# Antibody replacements against Holliday junction resolvase

Target, Holliday junction resolvase (residues unprefixed): MTEEQLAWNSLKPSLEGRIKATRIENMLGEATPDINALNRRGTTFWVELKALKSWPVRATTAPLKNKFEKGQLSFLRSHISWKGKGFVLLRVASREWYLLNPVVDLEACTKEGIIDASFAIGKENVISFLESI

Starting antibody Fv (heavy chain H:, light chain L:, each numbered sequentially): VH: QVQLVQSGAEVKKPGASVKVSCKASGYTFTLYFINWMRQAPGQGLEWMGWILPVFDIQTYADKFQGRVTFTLDTSISTAYMELSRLRSDDTAVYYCARPKKITLNFGFAYWGQGTLVTVSS VL: DVVMTQSPLSLPVTLGQPASISCRSSQSLDSSDLDGSPHWYLQKPGQSPQLLIYLASKRASGVPDRFSGSGSGTDFTLKISRVEAEDVGVYYCMQSYNVPRTFGQGTKLEIK

Structure prediction before any mutation:
């Protein structure tokens, strides 16, 4: 089971009753993000789910380098340019959750850069933010 | 250097509306939340909500839902807070603030100077 | 909503003495270091609030080392090791654990 599948399995129960989320299997390549979601305010958004077992030891390492399939980030950015909403959601070490701005060059970010690119950090903070938009 | 400069004090009658501006400089306006707080005379701080410019979406505290609107003009790096159907208990200093980082987790590092709104008959 | 309760609400302190302000949350704010709260602000008379401590214990830029924050779970403390005249004002804690953001009622620190 992949780290992303484990992240989804951990996330899904926490969304119950709060965020209506459908996991999308991308049949037309890798452009469509993993999750299409709807909150109780009627706001729809896309989420690309990523997971890391741990942070890299060296602070200068870019942990998300080469972690996005072709088109994943450009899909989110294009969607946002059309006034849509899209996010990257990263789980690290089975417990840390980062809701990331996909407009930032996430593949070039160090850990510090990923923290700086986060709209919200922490599972509850992320979910309550997504409920509020 | 990051600065948030707010519009001047206003006096309004009950039932009117007020629109407070917050002009940002010294950073990339579209990347950071703008938060709005108020403080009634002699009282504590109260969070009213935020706007996230990259998505042009707003979150309002339940107390203000239906009366407050946050808007922005990205061409002049300015955020606006409009409060309608004013009551005397809306008399307060209104603040805009930006978080330390893009993330909302780090507290509000930069504050406007405040805008006094007085609502009196 | 998370309720933040400060004590004391009024804190007269002799110049040069320590001061301690408590903030308690209605639910646990336990999390990783990076999504922690509360944050602490000082509002000096006639001024906008200023960030003193963020993520429970980290000093904001330019804040003297006589200010420190600590705590976990539901109980948090701001300490001033030696109160100076410029420390007069109202201190607020704020949680960023969830939406909506909420402040404590404030603690007015005065020199007696």
């Amino acid at each position: 089971m992949t780290e992303e599948q484990l992240a989804w399995n951990s996330l899904k129960p926490s969304l119950e009753g709060r965020i209506k989320a459908t996991r999308i299997e991308n049949m037309l390549g890798e452009a469509t993000p993993d999750i299409n979601a709807l909150n109780r305010r009627g706001t729809t958004f896309w989420v690309e789910l990523k997971a890391l077992k741990s942070w890299p030891v060296r602070a200068t390492t870019a942990p998300l380098k080469n972690k996005f399939e072709k088109g994943q980030l450009s899909f989110l950015r294009s969607h946002i340019s059309w006034k849509g909403k899209g996010f990257v959601l990263l789980r690290v070490a089975s417990r840390e959750w980062y809701l990331l701005n996909p407009v930032v060059d996430l593949e070039a970010c160090t850990k510090e850069g990923i923290i700086d690119a986060s709209f919200a950090i922490g599972k509850e903070n992320v979910i309550s933010f997504l409920e509020s938009i | 250097q990051v600065q948030l400069v707010q519009s001047g004090a206003e006096v309004k009658k009950p039932g009117a509306s007020v629109k407070v501006s917050c002009k940002a400089s010294g950073y990339t306006f579209t990347l950071y939340f703008i938060n709005w707080m108020r403080q009634a005379p002699g009282q504590g701080l109260e969070w009213m909500g935020w706007i996230l410019p990259v998505f042009d979406i707003q979150t309002y505290a339940d107390k203000f839902q239906g009366r407050v609107t946050f808007t922005l003009d990205t061409s002049i790096s300015t955020a606006y807070m409009e409060l309608s159907r004013l009551r005397s208990d809306d008399t307060a200093v209104y603040y805009c603030a930006r978080p330390k980082k893009i993330t909302l987790n780090f507290g509000f590092a930069y504050w406007g100077q405040g805008t006094l709104v007085t609502v009196s008959s | 909503d998370v309720v933040m309760t400060q004590s004391p609400l009024s804190l007269p302190v002799t110049l040069g003495q320590p001061a301690s302000i408590s903030c308690r949350s209605s639910q646990s704010l336990d999390s990783s270091d990076l999504d922690g709260s509360p944050h602490w602000y000082l509002q000096k008379p006639g001024q906008s609030p200023q960030l003193l401590i963020y993520l429970a214990s980290k000093r904001a830029s330019g804040v003297p080392d006589r200010f420190s924050g600590s705590g976990s779970g539901t109980d948090f403390t701001l300490k001033i090791s030696r109160v100076e005249a410029e420390d007069v004002g109202v201190y607020y804690c704020m949680q960023s654990y969830n939406v909506p953001r909420t402040f404590g009622q404030g603690t007015k620190l005065e020199i007696k």

All structures and binding effects here are computed and would need confirming by experiment.

## 1. H:T103S and H:L104P

Do H:T103S and H:L104P affect binding?

They seem to: predicted binding is far weaker than for the starting baseline. In CDR-H3, H:Thr103 and H:Leu104 form backbone-to-backbone hydrogen bonds with Ser118 and Phe119, and the leucine rests against Phe129. The candidate cannot be placed reliably, but proline, which lacks an amide hydrogen, may disrupt that pairing.

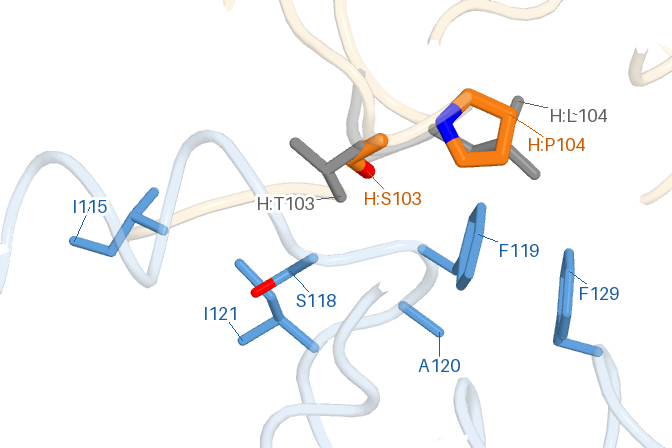
H:T103S and H:L104P near Ser118, Phe119 and Phe129, with old side chains gray, new ones orange and target residues blue. Each close-up shows one of several predicted models, with close polar atoms joined by dashes; the text follows the consensus of the predictions, so the two can differ.

## 2. H:T59V and L:D35T

Is a candidate with H:T59V and L:D35T at least as good as the baseline?

No, it is predicted to fall far short. H:Thr59 in CDR-H2 hydrogen-bonds to Ser132, while L:Asp35 in CDR-L1 touches Ile121 and Gly122. Valine lacks threonine's hydroxyl, a plausible cost, though no dependable model shows the new contacts.

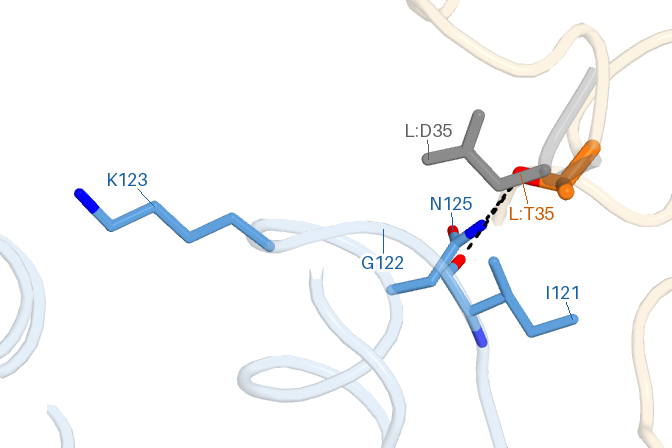
L:D35T beside Ile121 and Gly122.

## 3. H:F55L and H:I57L

Are H:F55L and H:I57L expected to enhance or reduce affinity?

They are expected to enhance it, and this candidate becomes the baseline. Both CDR-H2 positions keep their partners: Ile80, Phe87 and Phe119 for H:Leu55, and Lys85 and Ile133 for H:Leu57. Leucine may fit this largely hydrophobic patch more comfortably than a rigid ring, but the contacts alone do not explain the gain.

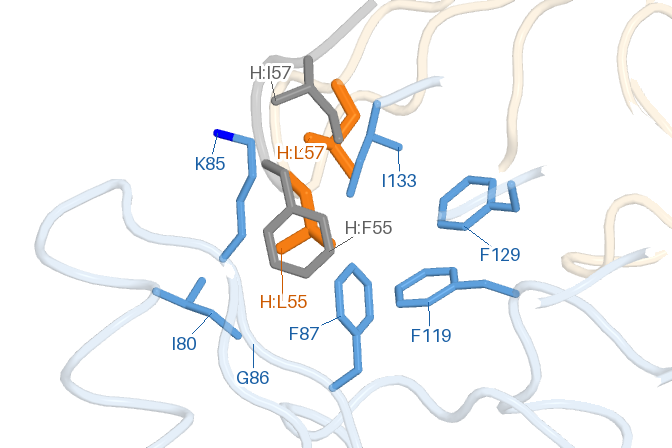
H:F55L and H:I57L among Ile80, Lys85, Phe87, Phe119 and Ile133.

## 4. H:L57I and H:I102M

Do H:L57I and H:I102M change how the antibody binds?

Apparently so: modelled binding improves, and both join H:F55L in the baseline. The restored H:Ile57 still meets Lys85 and Ile133. In CDR-H3, H:Ile102 only grazes Asp116, Ser118 and Phe119, whereas H:Met102 settles against Ala117 and Phe119. Its longer, flexible side chain may reach these nonpolar partners better, although its effect is not isolated.

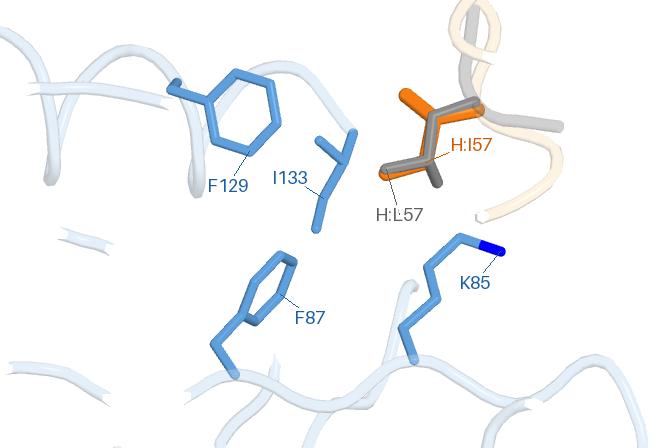
H:L57I beside Lys85 and Ile133.

## 5. H:N105Q and L:D33I

With H:N105Q and L:D33I, does the antibody at least match the baseline?

No, its predicted binding is much poorer. Like H:Asn105 in CDR-H3, glutamine hydrogen-bonds to the Ile121 backbone, but it loses the bond to Asn125. L:Ile33 reaches Glu96, Tyr98 and Ile121, where aspartate has no stable partner. Meanwhile, H:Met102 leaves Phe119 and L:Leu34 leaves Ile115, so the losses may outweigh the new packing.

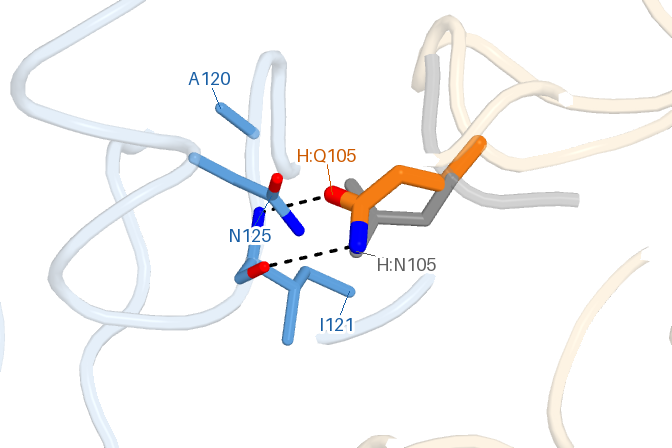
H:N105Q near Ala120, Ile121 and Asn125.

## 6. H:T103S and H:N105Q

Should H:T103S and H:N105Q raise or lower affinity?

They are expected to lower it sharply. H:Ser103 keeps the backbone bond to Ser118, but H:Gln105 again touches Asn125 without hydrogen-bonding, and H:Met102 loses Phe119. Glutamine's extra methylene may put its amide out of position.

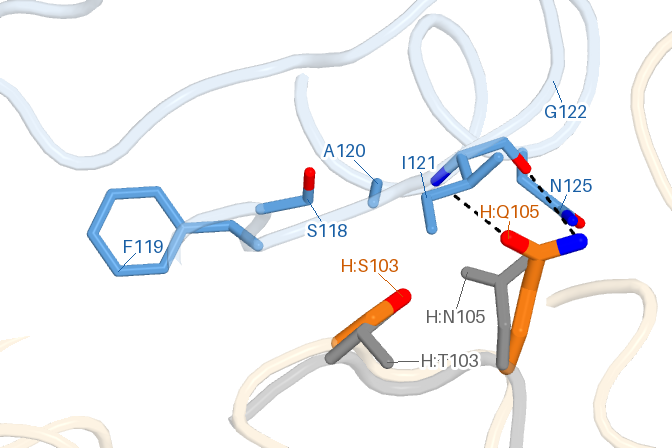
H:N105Q and H:T103S alongside Ser118, Ile121 and Asn125.

## 7. H:N105Q and L:S31H

Do H:N105Q and L:S31H make a difference to binding?

They seem to: computed binding weakens greatly. L:Ser31 has no lasting target contact, and histidine only brushes Gly122, Glu124 and Asn125. H:Gln105 lacks the Asn125 hydrogen bond and H:Leu104 loses its backbone bond to Phe119, suggesting a less well seated CDR-H3.

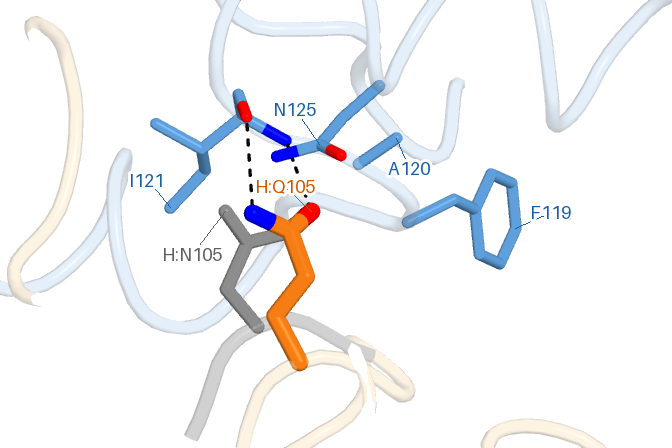
H:N105Q with Phe119, Ile121 and Asn125.

## 8. H:N105Q and L:S32E

Does a candidate carrying H:N105Q and L:S32E clear the bar set by the baseline?

No, it is predicted to miss by a wide margin. L:Glu32 skims Arg95, where serine has no steady contact. H:Gln105 adds packing against Ala120 but gives up the Asn125 bond, and L:Asp35 loses Ile121 and Gly122. Repeated setbacks cast suspicion on H:N105Q, though it is never tested alone.

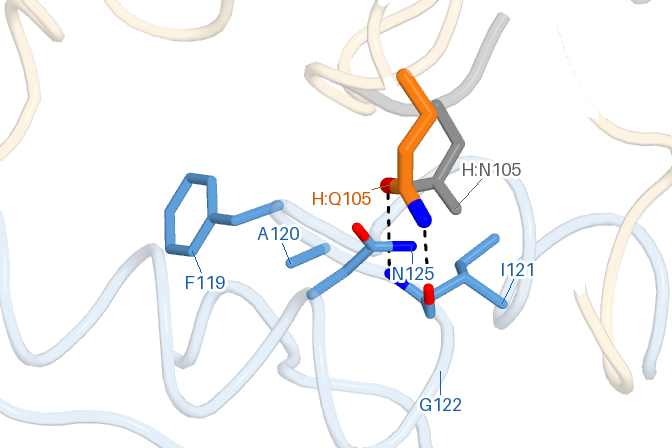
H:N105Q near Ala120, Ile121, Gly122 and Asn125.

## 9. H:N105Y and L:D35T

Are H:N105Y and L:D35T likely to strengthen or weaken affinity?

They are expected to weaken it. H:Tyr105 lies against Ala120 and Ile121 and keeps the Ile121 backbone bond, but no longer engages Asn125. L:Thr35 retains Ile121 and loses Gly122. The bulky ring may shift the antibody, since H:Val54 and H:Met102 both leave Phe119.

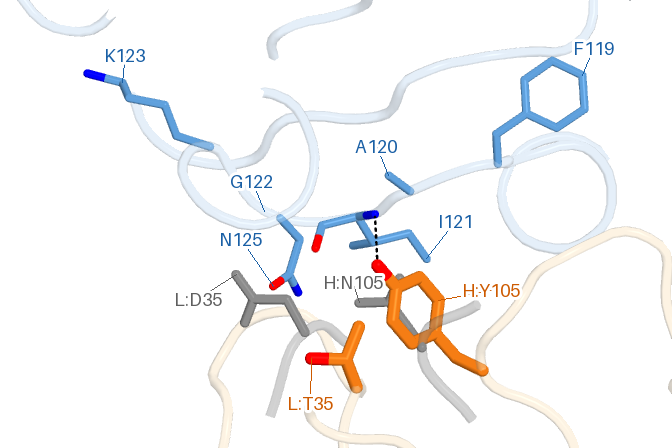
H:N105Y and L:D35T around Ala120, Ile121, Gly122 and Asn125.

## 10. H:M102S and H:N105W

Is binding affected by H:M102S and H:N105W?

It appears so: predicted binding drops steeply, and no trustworthy complex emerges. Serine is probably too short to replace methionine against Ala117 and Phe119, while tryptophan is unlikely to reproduce asparagine's bonds to Ile121 and Asn125.

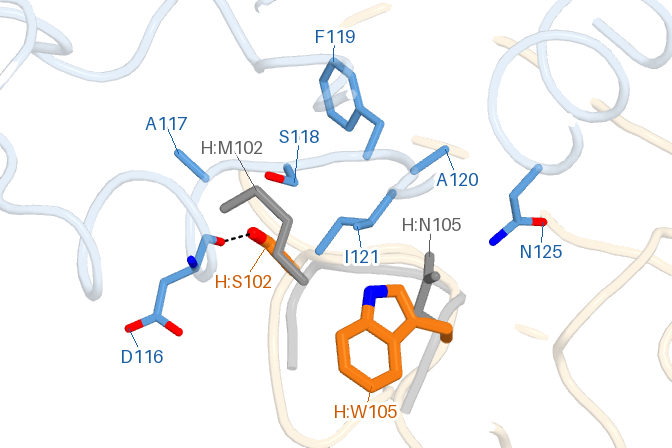
H:M102S and H:N105W near Ala117, Phe119, Ile121 and Asn125.

## 11. H:T103R and L:S96G

Does the antibody measure up to the baseline with H:T103R and L:S96G?

No, it is computed to bind far less well, and its placement is uncertain. Arginine brings bulk and charge where H:Thr103 pairs with the Ser118 backbone. L:Ser96 hardly meets Asn125, but glycine could loosen CDR-L3. Either replacement might be responsible.

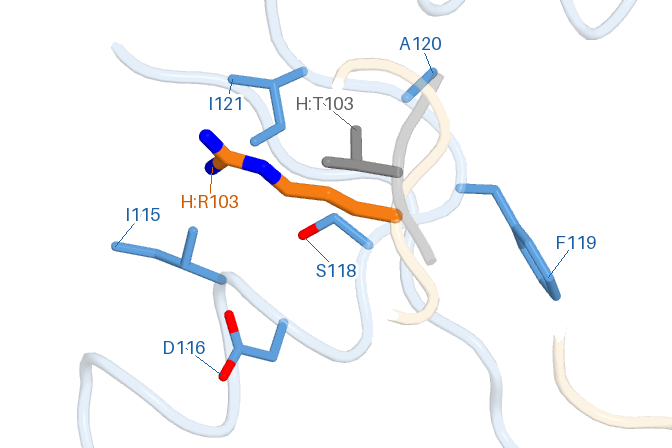
H:T103R beside Asp116, Ser118 and Phe119.

## 12. H:T103L and L:S32D

Would H:T103L and L:S32D enhance affinity or reduce it?

A large reduction is expected. H:Leu103 preserves the Ser118 backbone bond and adds packing with Ser118, Ala120 and Ile121. L:Asp32 lightly touches Arg95, Glu96 and Trp97, where serine has no regular partner. These contacts do not account for the decline.

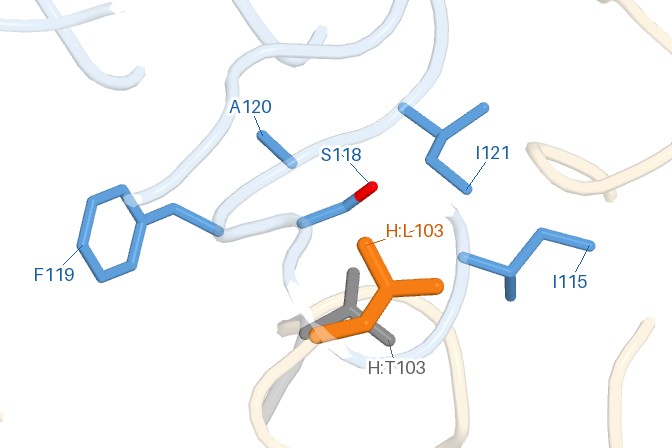
H:T103L with Ser118, Ala120 and Ile121.

## 13. H:N105Y and L:V99L

Do H:N105Y and L:V99L alter binding?

They seem to: modelled binding is much weaker. Tyrosine again keeps Ile121 but forfeits Asn125. In CDR-L3, L:Val99 nestles against Ser128 and Ser132 and bonds to Ser128 through its backbone, whereas leucine holds no stable contact. H:Thr59 also loses contacts with Ser132, so the larger side chains may push the antibody off this target helix.

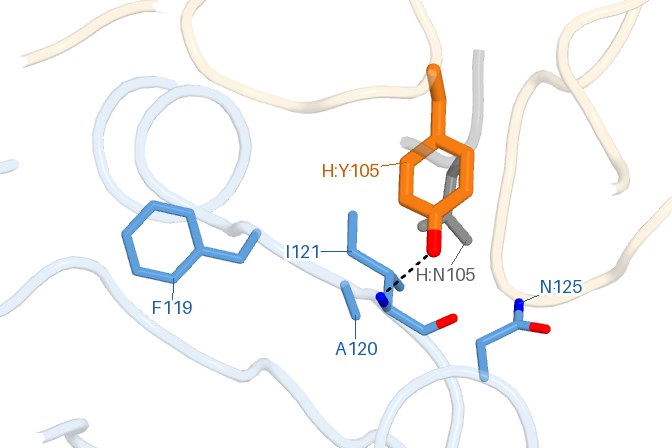
H:N105Y beside Ala120, Ile121 and Asn125.

## 14. H:I57K and L:Y97T

Can a candidate with H:I57K and L:Y97T equal the baseline?

No, it is predicted to fall well below, with no reliable bound structure. H:Ile57 lies against Lys85 and Ile133, so lysine could bring like charges together. L:Tyr97 leans on Glu124 and pairs with the Asn125 backbone, and the smaller threonine may sacrifice that packing.

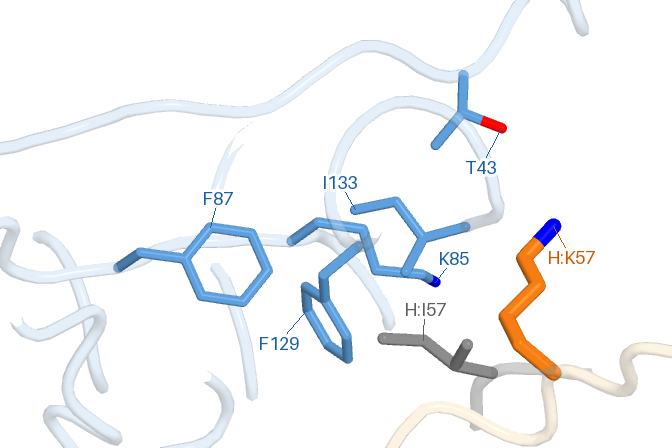
H:I57K near Lys85, Phe87 and Ile133.

## 15. H:M102W and H:T103R

Is affinity expected to rise or fall with H:M102W and H:T103R?

It is expected to fall a long way. The new contacts cannot be modelled with confidence. Adjacent bulky side chains may crowd the stretch where H:Met102 meets Ala117 and Phe119 and H:Thr103 bonds to Ser118.

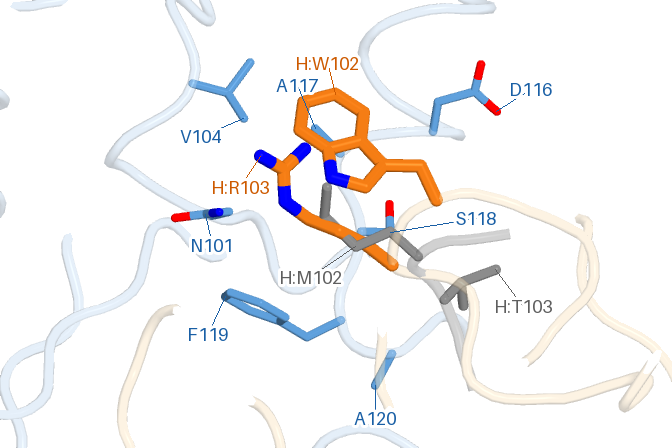
H:T103R and H:M102W near Ala117, Ser118 and Phe119.

## What does this target want from a binder?

The best design is candidate 4, which differs from the start by H:F55L and H:I102M and is predicted to bind far better.

Its sequence: VH: QVQLVQSGAEVKKPGASVKVSCKASGYTFTLYFINWMRQAPGQGLEWMGWILPVLDIQTYADKFQGRVTFTLDTSISTAYMELSRLRSDDTAVYYCARPKKMTLNFGFAYWGQGTLVTVSS VL: DVVMTQSPLSLPVTLGQPASISCRSSQSLDSSDLDGSPHWYLQKPGQSPQLLIYLASKRASGVPDRFSGSGSGTDFTLKISRVEAEDVGVYYCMQSYNVPRTFGQGTKLEIK

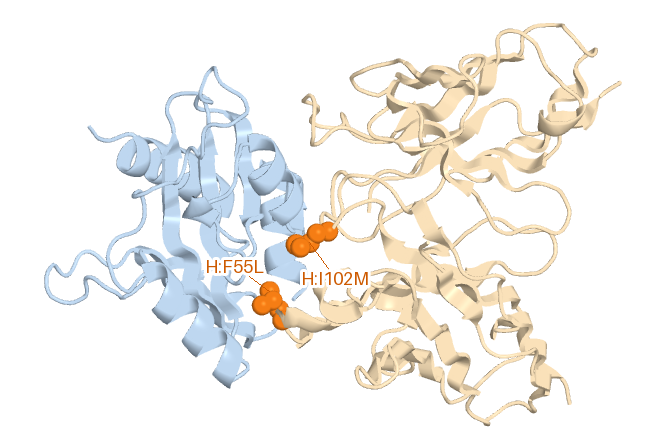
The final complex, with the target pale blue, the antibody pale orange, and H:Leu55 and H:Met102 as orange spheres.

The predictions favor hydrophobic cover over Phe119, Phe129 and their surroundings. H:Phe33, H:Trp50, H:Leu52 and H:Val54 supply it, together with the medium-sized nonpolar side chains of H:Leu55, H:Ile57 and H:Met102.

They also favor keeping the polar anchors. H:Thr103 and H:Leu104 pair with the backbone of Ser118 and Phe119, H:Lys101 forms a salt bridge with Asp116, and the short amide of H:Asn105 links Ile121 and Asn125. Along the helix from Glu124 to Ser132, the preferred design retains the hydroxyl of H:Thr59, aromatic L:Tyr97, compact L:Val99 and hydrogen-bonding L:Arg101.

The predictions argue against enlarging H:Thr103 or H:Asn105, putting proline in the paired backbone, or placing positive charge beside Lys85, though each warning is inferred from paired replacements. Extra packing does not appear to make up for lost hydrogen bonds.